Researcher: What is the target, and where does the binder sit?

Modeller: It is a bacterial antibiotic biosynthesis monooxygenase. The site spans a helical stretch bearing acidic residues and neighbouring strands with hydrophobic side chains. All structures and binding outcomes here are computer predictions, not measurements.

Researcher: The target sequence is: MAVTYTIVLALKPGRAEAFLSLLTPVIDAMRAEPSFINAVLHRDPADPDRFLLYETWADATELAEVQMHRPYRAAYWQALPDLLREERDIAAWQPLRADFGRATVANR

The starting minibinder, 77 residues long, is: MSRGLRALYRFFAPFGARRAAEFYEREFERYGLSDEEIAIFVYFLYQLPDGKDFAKMSDEELRRLFERLLRKVRRRR

Here is the predicted structure of the unmutated complex.
């Protein structure tokens, strides 16, 4: 079953660059996964150290069993607790529809 | 074993916490969680803060965590 996760990450002051440097290669590697559908990363305009990650996967069980153990996630997982100022706020959603227009946001 | 349960046991294996995995397997059966609900539950386990020693958690501590995460899976408050 496909699943979407929304993940709010609030970083310690001044840690946003380190967070993005660690997350970017994970997202880049995820694009090659057959079950990966999309990821959309957002920055809070009111807080430069606060982010919303929206990600959708075709197979929720494969994500939990297999993807979470991918070696390319390891540096990110090891560093993340020290970068966060609070627990991540995470919710699961059932994806029903995804529509992307012709206009794009430049990838980082 | 179902794919969701494989994910559960794989999460707990590095902690040496098979007892916790077995506890949650029984709770999943008791509450009738689907394989997809189990997968979401396990994903939420990966997102918990560092420092939990699952091998040493009491049944009451495991149950409290289960109930908290189940509310998030089923969006109950």
């Amino acid at each position: 079953m496909a699943v979407t996760y929304t993940i709010v990450l609030a970083l310690k002051p001044g840690r946003a660059e380190a967070f993005l440097s660690l997350l970017t290669p994970v997202i880049d590697a995820m694009r090659a996964e057959p079950s990966f559908i999309n990821a959309v990363l957002h920055r809070d305009p009111a807080d430069p150290d606060r982010f919303l990650l929206y990600e959708t996967w075709a197979d929720a069980t494969e994500l939990a069993e297999v993807q979470m153990h991918r070696p390319y996630r390891a540096a990110y997982w090891q560093a993340l607790p020290d970068l966060l100022r609070e627990e991540r706020d995470i919710a699961a959603w059932q994806p029903l529809r995804a529509d992307f227009g012709r206009a794009t946001v430049a990838n980082r | 074993m179902s794919r969701g349960l494989r994910a559960l046991y794989r999460f707990f294996a590095p902690f040496g916490a098979r007892r916790a995995a077995e506890f949650y397997e029984r709770e999943f059966e008791r509450y009738g969680l689907s394989d997809e609900e189990i997968a979401i539950f396990v994903y939420f386990l990966y997102q918990l803060p560092d420092g939990k020693d699952f091998a040493k958690m009491s049944d009451e501590e495991l149950r409290r965590l289960f109930e908290r995460l189940l509310r998030k899976v089923r969006r109950r408050r």

What does the binder mutation R3E do?

Modeller: R3, in helix 1, forms a salt bridge with target D59 and hydrogen-bonds to and rests against T61. The predicted effect is negative. The mutant has no reliable placement, plausibly because glutamate repels the acidic patch.

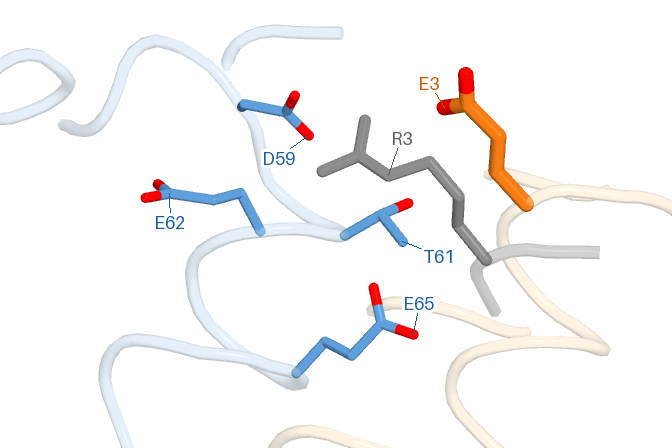
R3E, with the old side chain gray, the new one orange, and target D59, T61, E62 and E65 blue. Here and below, any dashes link polar atoms that lie close in one sampled model; the text follows the consensus of the predictions, so the two can differ.

Researcher: What about R3E together with F15Y and R75G?

Modeller: R3 meets target D59 and T61, F15 has no stable contact, and loop residue R75 touches target W93 and hydrogen-bonds to the A92 backbone. Again the predicted effect is negative. G75 loses those contacts, while E3 sits near D59, consistent with repulsion.

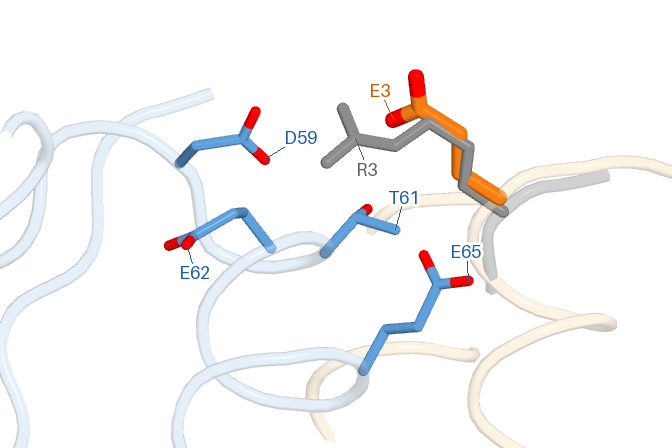
R3E in the combined mutant, near target D59, T61, E62 and E65.

Researcher: And A7Y, A39I and I40F?

Modeller: A7 lies against target A64 and E65. In binder helix 3, A39 meets target A60 and T61, and I40 meets A92. The predicted effect is strongly negative, with no dependable bound arrangement. Larger side chains may crowd the interface, though none can be singled out.

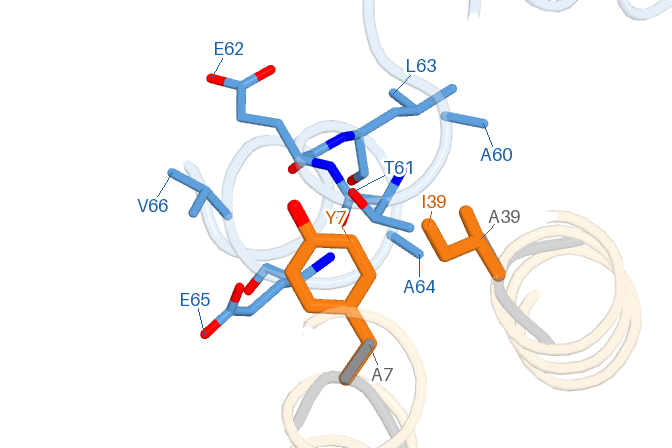
A7Y and A39I overlaid on the earlier pose, beside target A60, T61, A64 and E65.

Researcher: What happens with R3A?

Modeller: This removes the arginine that pairs with target D59 and hydrogen-bonds to T61. The predicted effect is neutral. A3 still touches T61, while binder R75 slips off target W93. The salt bridge seems dispensable, so glutamate's problem is probably its negative charge.

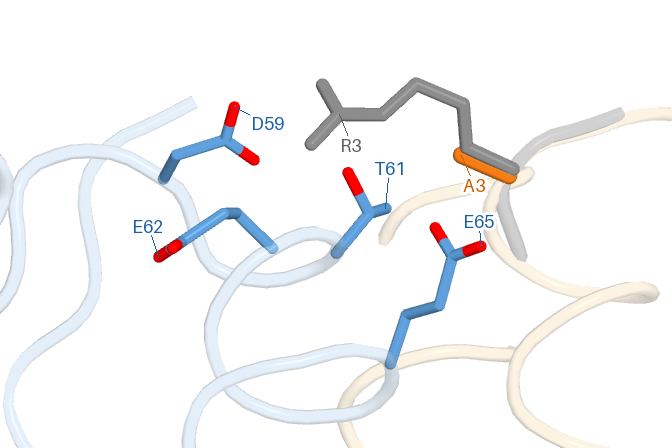
R3A beside target D59, T61, E62 and E65.

Researcher: How about E36L, A39L and Y43K?

Modeller: E36 touches target M1, A39 meets A60 and T61, and Y43 nestles against Y5, L63 and M68. Together they have a strongly negative predicted effect, and no convincing complex emerges. Lysine in a hydrophobic patch or crowding at position 39 could be responsible.

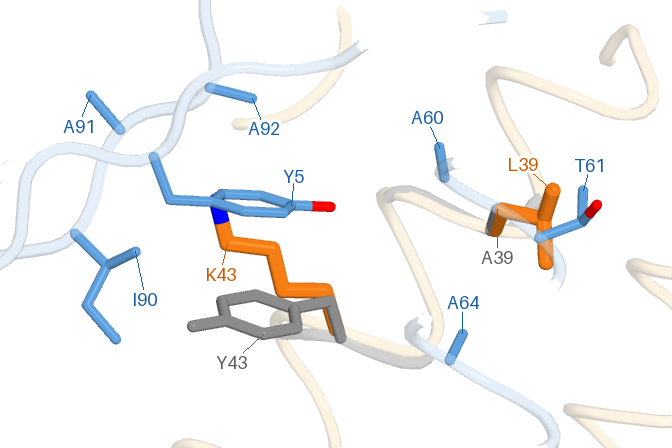
Y43K and A39L overlaid on the earlier pose, near target Y5, A60, T61 and A64.

Researcher: What does R10L do?

Modeller: R10 hydrogen-bonds to the backbone of target E65 and leans on H69. Predicted binding is essentially unchanged. Leucine keeps the H69 contact, and binder R3 gains one with E65, suggesting that packing is enough here.

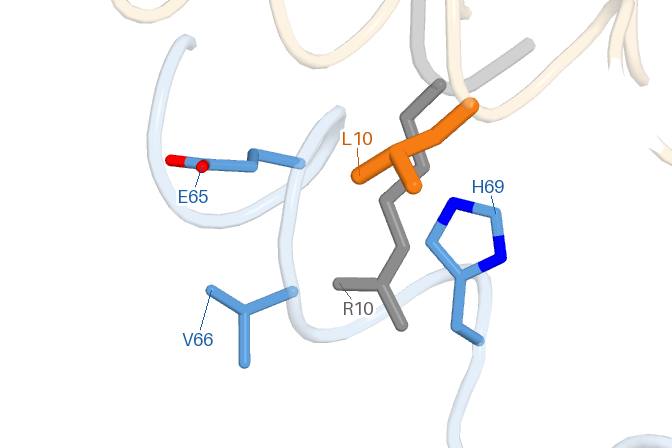
R10L near target E65, V66 and H69.

Researcher: And F44G?

Modeller: F44, in helix 3, covers Y5 and I90 on the target's strands. The predicted effect is neutral. Glycine only grazes I90, but binder Y43 now reaches it, L48 makes a backbone hydrogen bond to target R88, and K72 pairs with target D89. These gains may offset the missing ring.

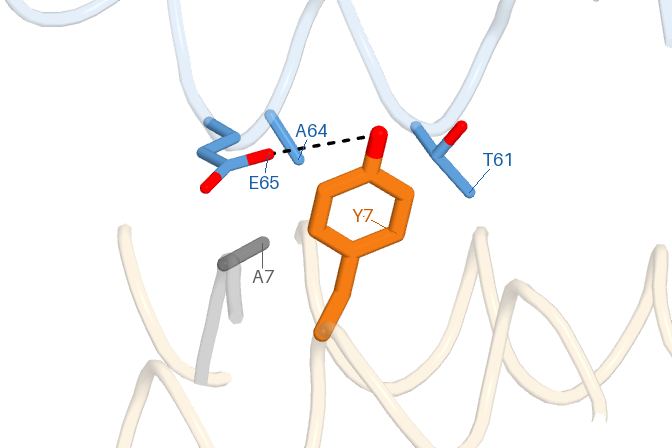
F44G beside target Y5, I90, A91 and A92.

Researcher: What about Y43P with R75Y?

Modeller: Y43 contacts target Y5, L63 and M68, and R75 contacts A92 and W93. The prediction shows little change. P43 touches target Y5 and A64, Y75 has no lasting partner, and backbone hydrogen bonds rearrange nearby. Proline usually disrupts helices, and the contacts do not fully explain this tolerance.

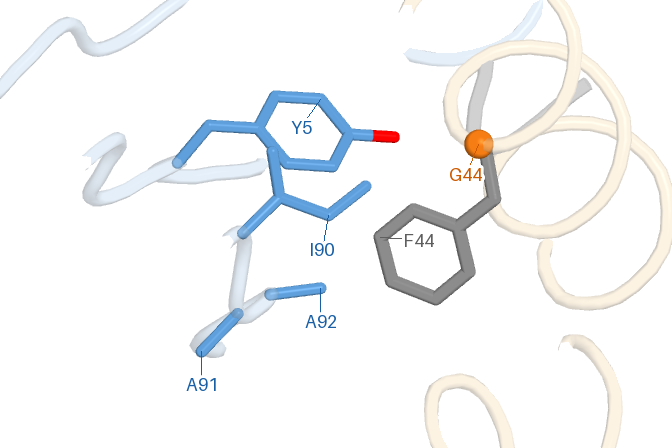
Y43P among target Y5, L63, A64 and M68.

Researcher: What does Y46F do?

Modeller: Y46, in helix 3, lies against target M68 and H69 and hydrogen-bonds to H69. Here the predicted effect is positive, and this mutant replaces the starting design as the current lead. Phenylalanine keeps both packing contacts without the hydrogen bond. Perhaps the hydroxyl costs more to strip of water than its bond repays.

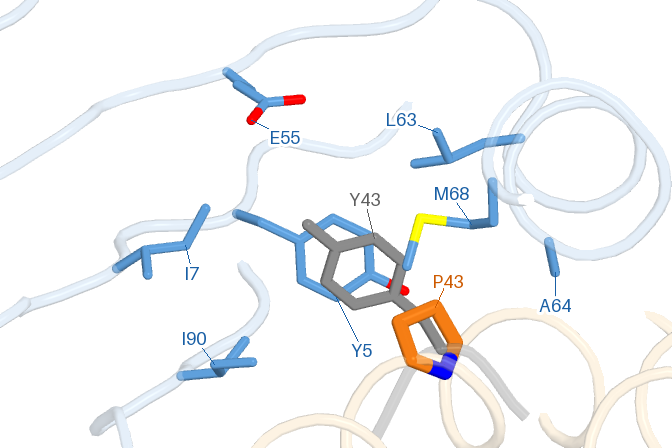
Y43P among target Y5, L63, A64 and M68.

Researcher: And F11H, on that lead?

Modeller: F11, in helix 1, only brushes target H69. The predicted effect is negative, so F11 stays. Histidine brushes H69 too, and binder Y43 gains contact with target I90, leaving the decline unexplained.

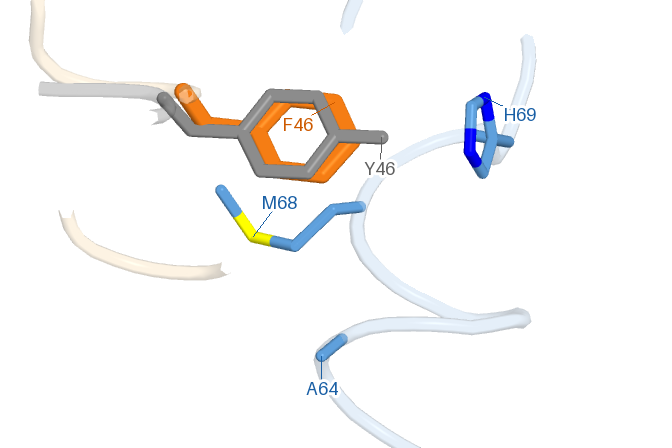
Y46F near target A64, M68 and H69.



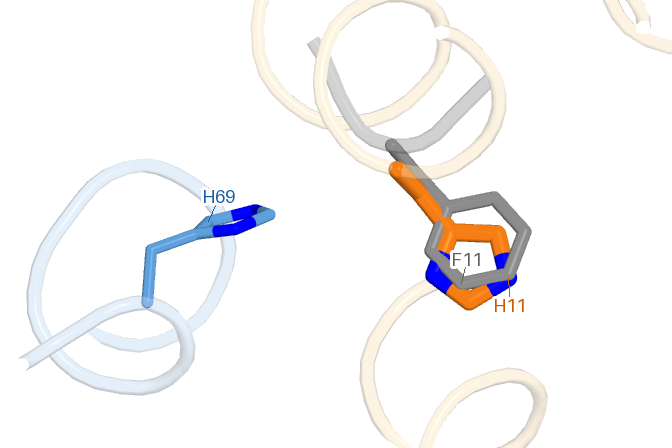
F11H beside target H69.

Researcher: How do E36L, A39K and Q47E fare?

Modeller: E36 meets target M1, and A39 meets A60 and T61. Q47 touches target W77, R88 and I90, hydrogen-bonding to R88 through both backbone and side chain. The predicted effect is strongly negative, and the binder's position becomes uncertain. Bulk at position 39 is again a suspect, as is disturbing Q47's network, but neither is isolated.

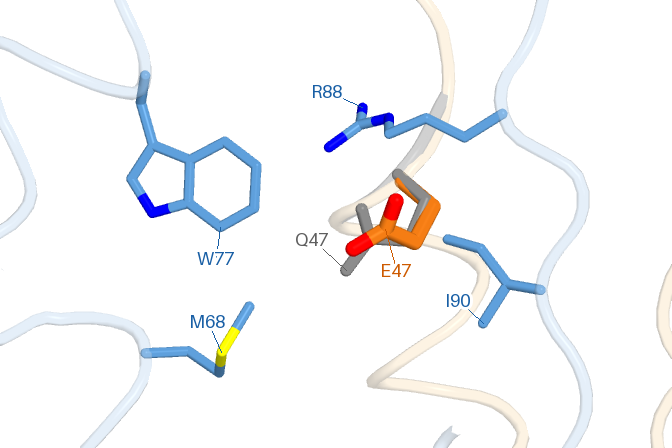
Q47E overlaid on the earlier pose, near target M68, W77, R88 and I90.

Researcher: What about A13E, P14L and D50G?

Modeller: A13 and P14, in helix 1, have no persistent contacts, and loop residue D50 skims target P81. This combination has a positive predicted effect and becomes the current lead. L14 now rests on target H69, E13 stays unengaged, and G50 still skims P81. Replacing proline may steady the helix while adding hydrophobic contact, although the credit belongs to the set.

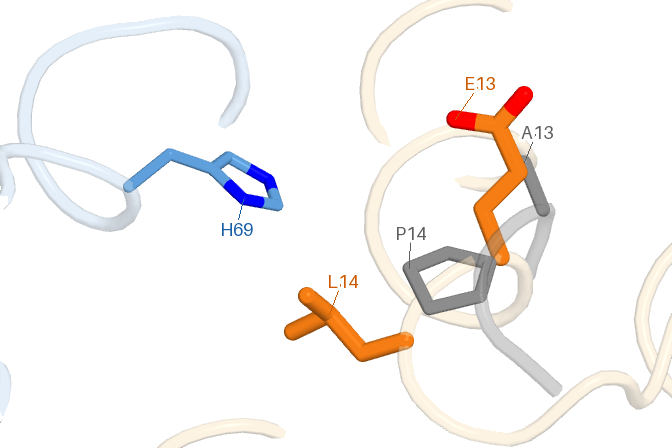
P14L and A13E with target H69.

Researcher: And F15V with P49G?

Modeller: F15 has no regular partner, while loop residue P49 sits against target E87. The predicted effect is positive, so both mutations join the current lead. V15 lightly touches target W77, G49 has no stable contact, and Q47 stops packing against R88. Binder L14 and F46 now both lie against W77, with F46 adding a backbone hydrogen bond. A smaller side chain and a more flexible loop may let the binder settle around that tryptophan.

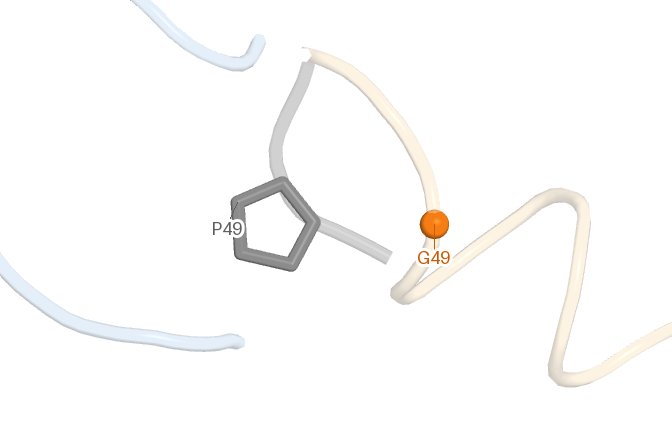
P49G with the old binder overlaid on the new pose, and no target residue close enough to draw.

Researcher: What do F11T, I40R and Y43M do?

Modeller: F11 grazes target H69 and W77, I40 contacts Y5 and A92, and Y43 contacts Y5, L63 and M68. Their predicted effect is strongly negative. T11 hydrogen-bonds to H69, R40 retains only A92, and M43 keeps tyrosine's partners and adds A64. Elsewhere, polar contacts appear, but binder L14, A39 and F44 lose target W77, A60 and Y5, respectively. The lost hydrophobic packing probably outweighs the gains.

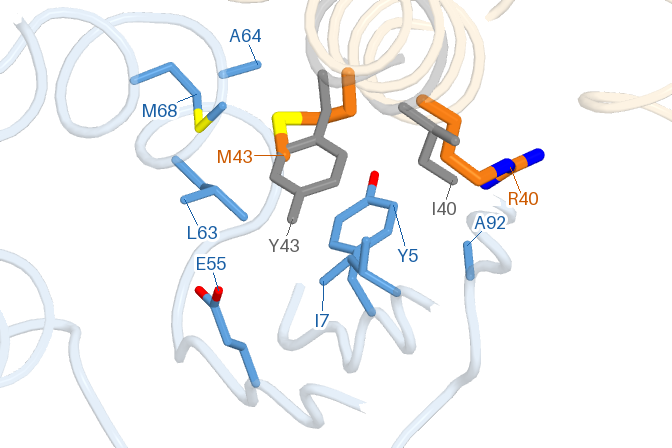
Y43M and I40R near target Y5, L63, A64, M68 and A92.

Researcher: And R3H with R75Y?

Modeller: R3 pairs with target D59 and touches T61, while R75 only skirts A91, A92 and W93. The predicted effect is neutral, and the current lead stands. H3 keeps T61 and Y75 has no firm contact, again suggesting that neither arginine is essential.

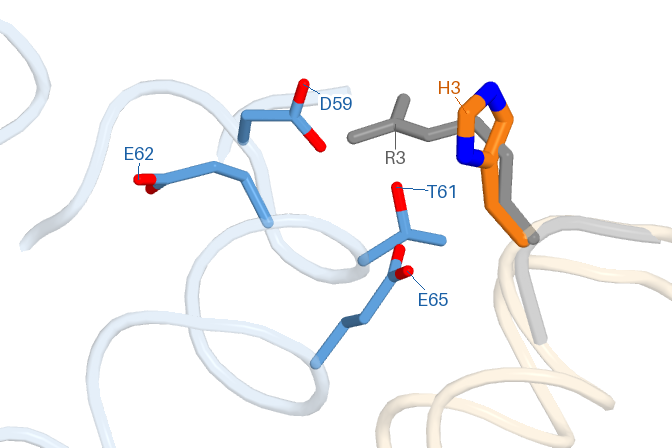
R3H beside target D59, T61, E62 and E65.

Researcher: Which design comes out best overall?

Modeller: The one carrying A13E, P14L, F15V, Y46F, P49G and D50G. Its predicted binding is far better than the starting design's, and its interface is confidently modelled.

Its sequence is: MSRGLRALYRFFELVGARRAAEFYEREFERYGLSDEEIAIFVYFLFQLGGGKDFAKMSDEELRRLFERLLRKVRRRR

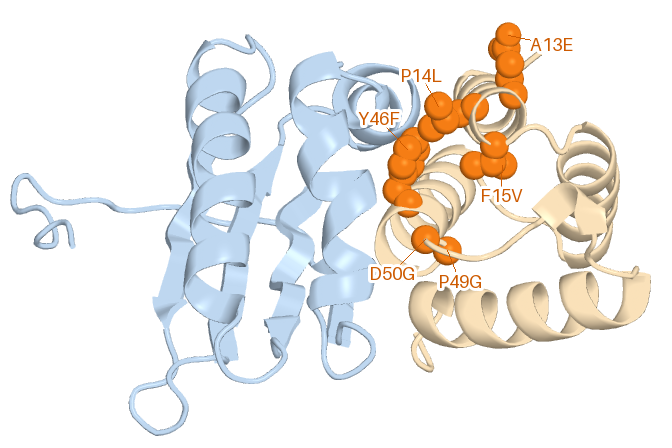
The final complex, with the target pale blue, the binder pale orange, and side chains that differ from the start as orange spheres.

Researcher: What does this target want from a binder?

Modeller: The predictions favor hydrophobic packing around target M68, H69 and W77, supplied by binder F46 and L14. Phenylalanine over tyrosine at 46 is the only gain traced to a single mutation. Binder I40, Y43 and F44 cover the patch around target Y5, although 43 and 44 each tolerate a drastic replacement when neighbouring contacts adjust. Binder Q47 supplies hydrogen bonds to target R88, with L48 packing alongside and R68 pairing with target E87. The adjoining binder loop accommodates glycines at 49 and 50.

The predictions also favor keeping alanine at binder positions 7 and 39, against the target helix. Every mutant that enlarges either fares far worse, though always with other mutations present. Position 3 accepts arginine, alanine or histidine, but glutamate there, beside target D59, is best avoided. So, more tentatively, is placing a charge at binder positions 40, 43 or 47.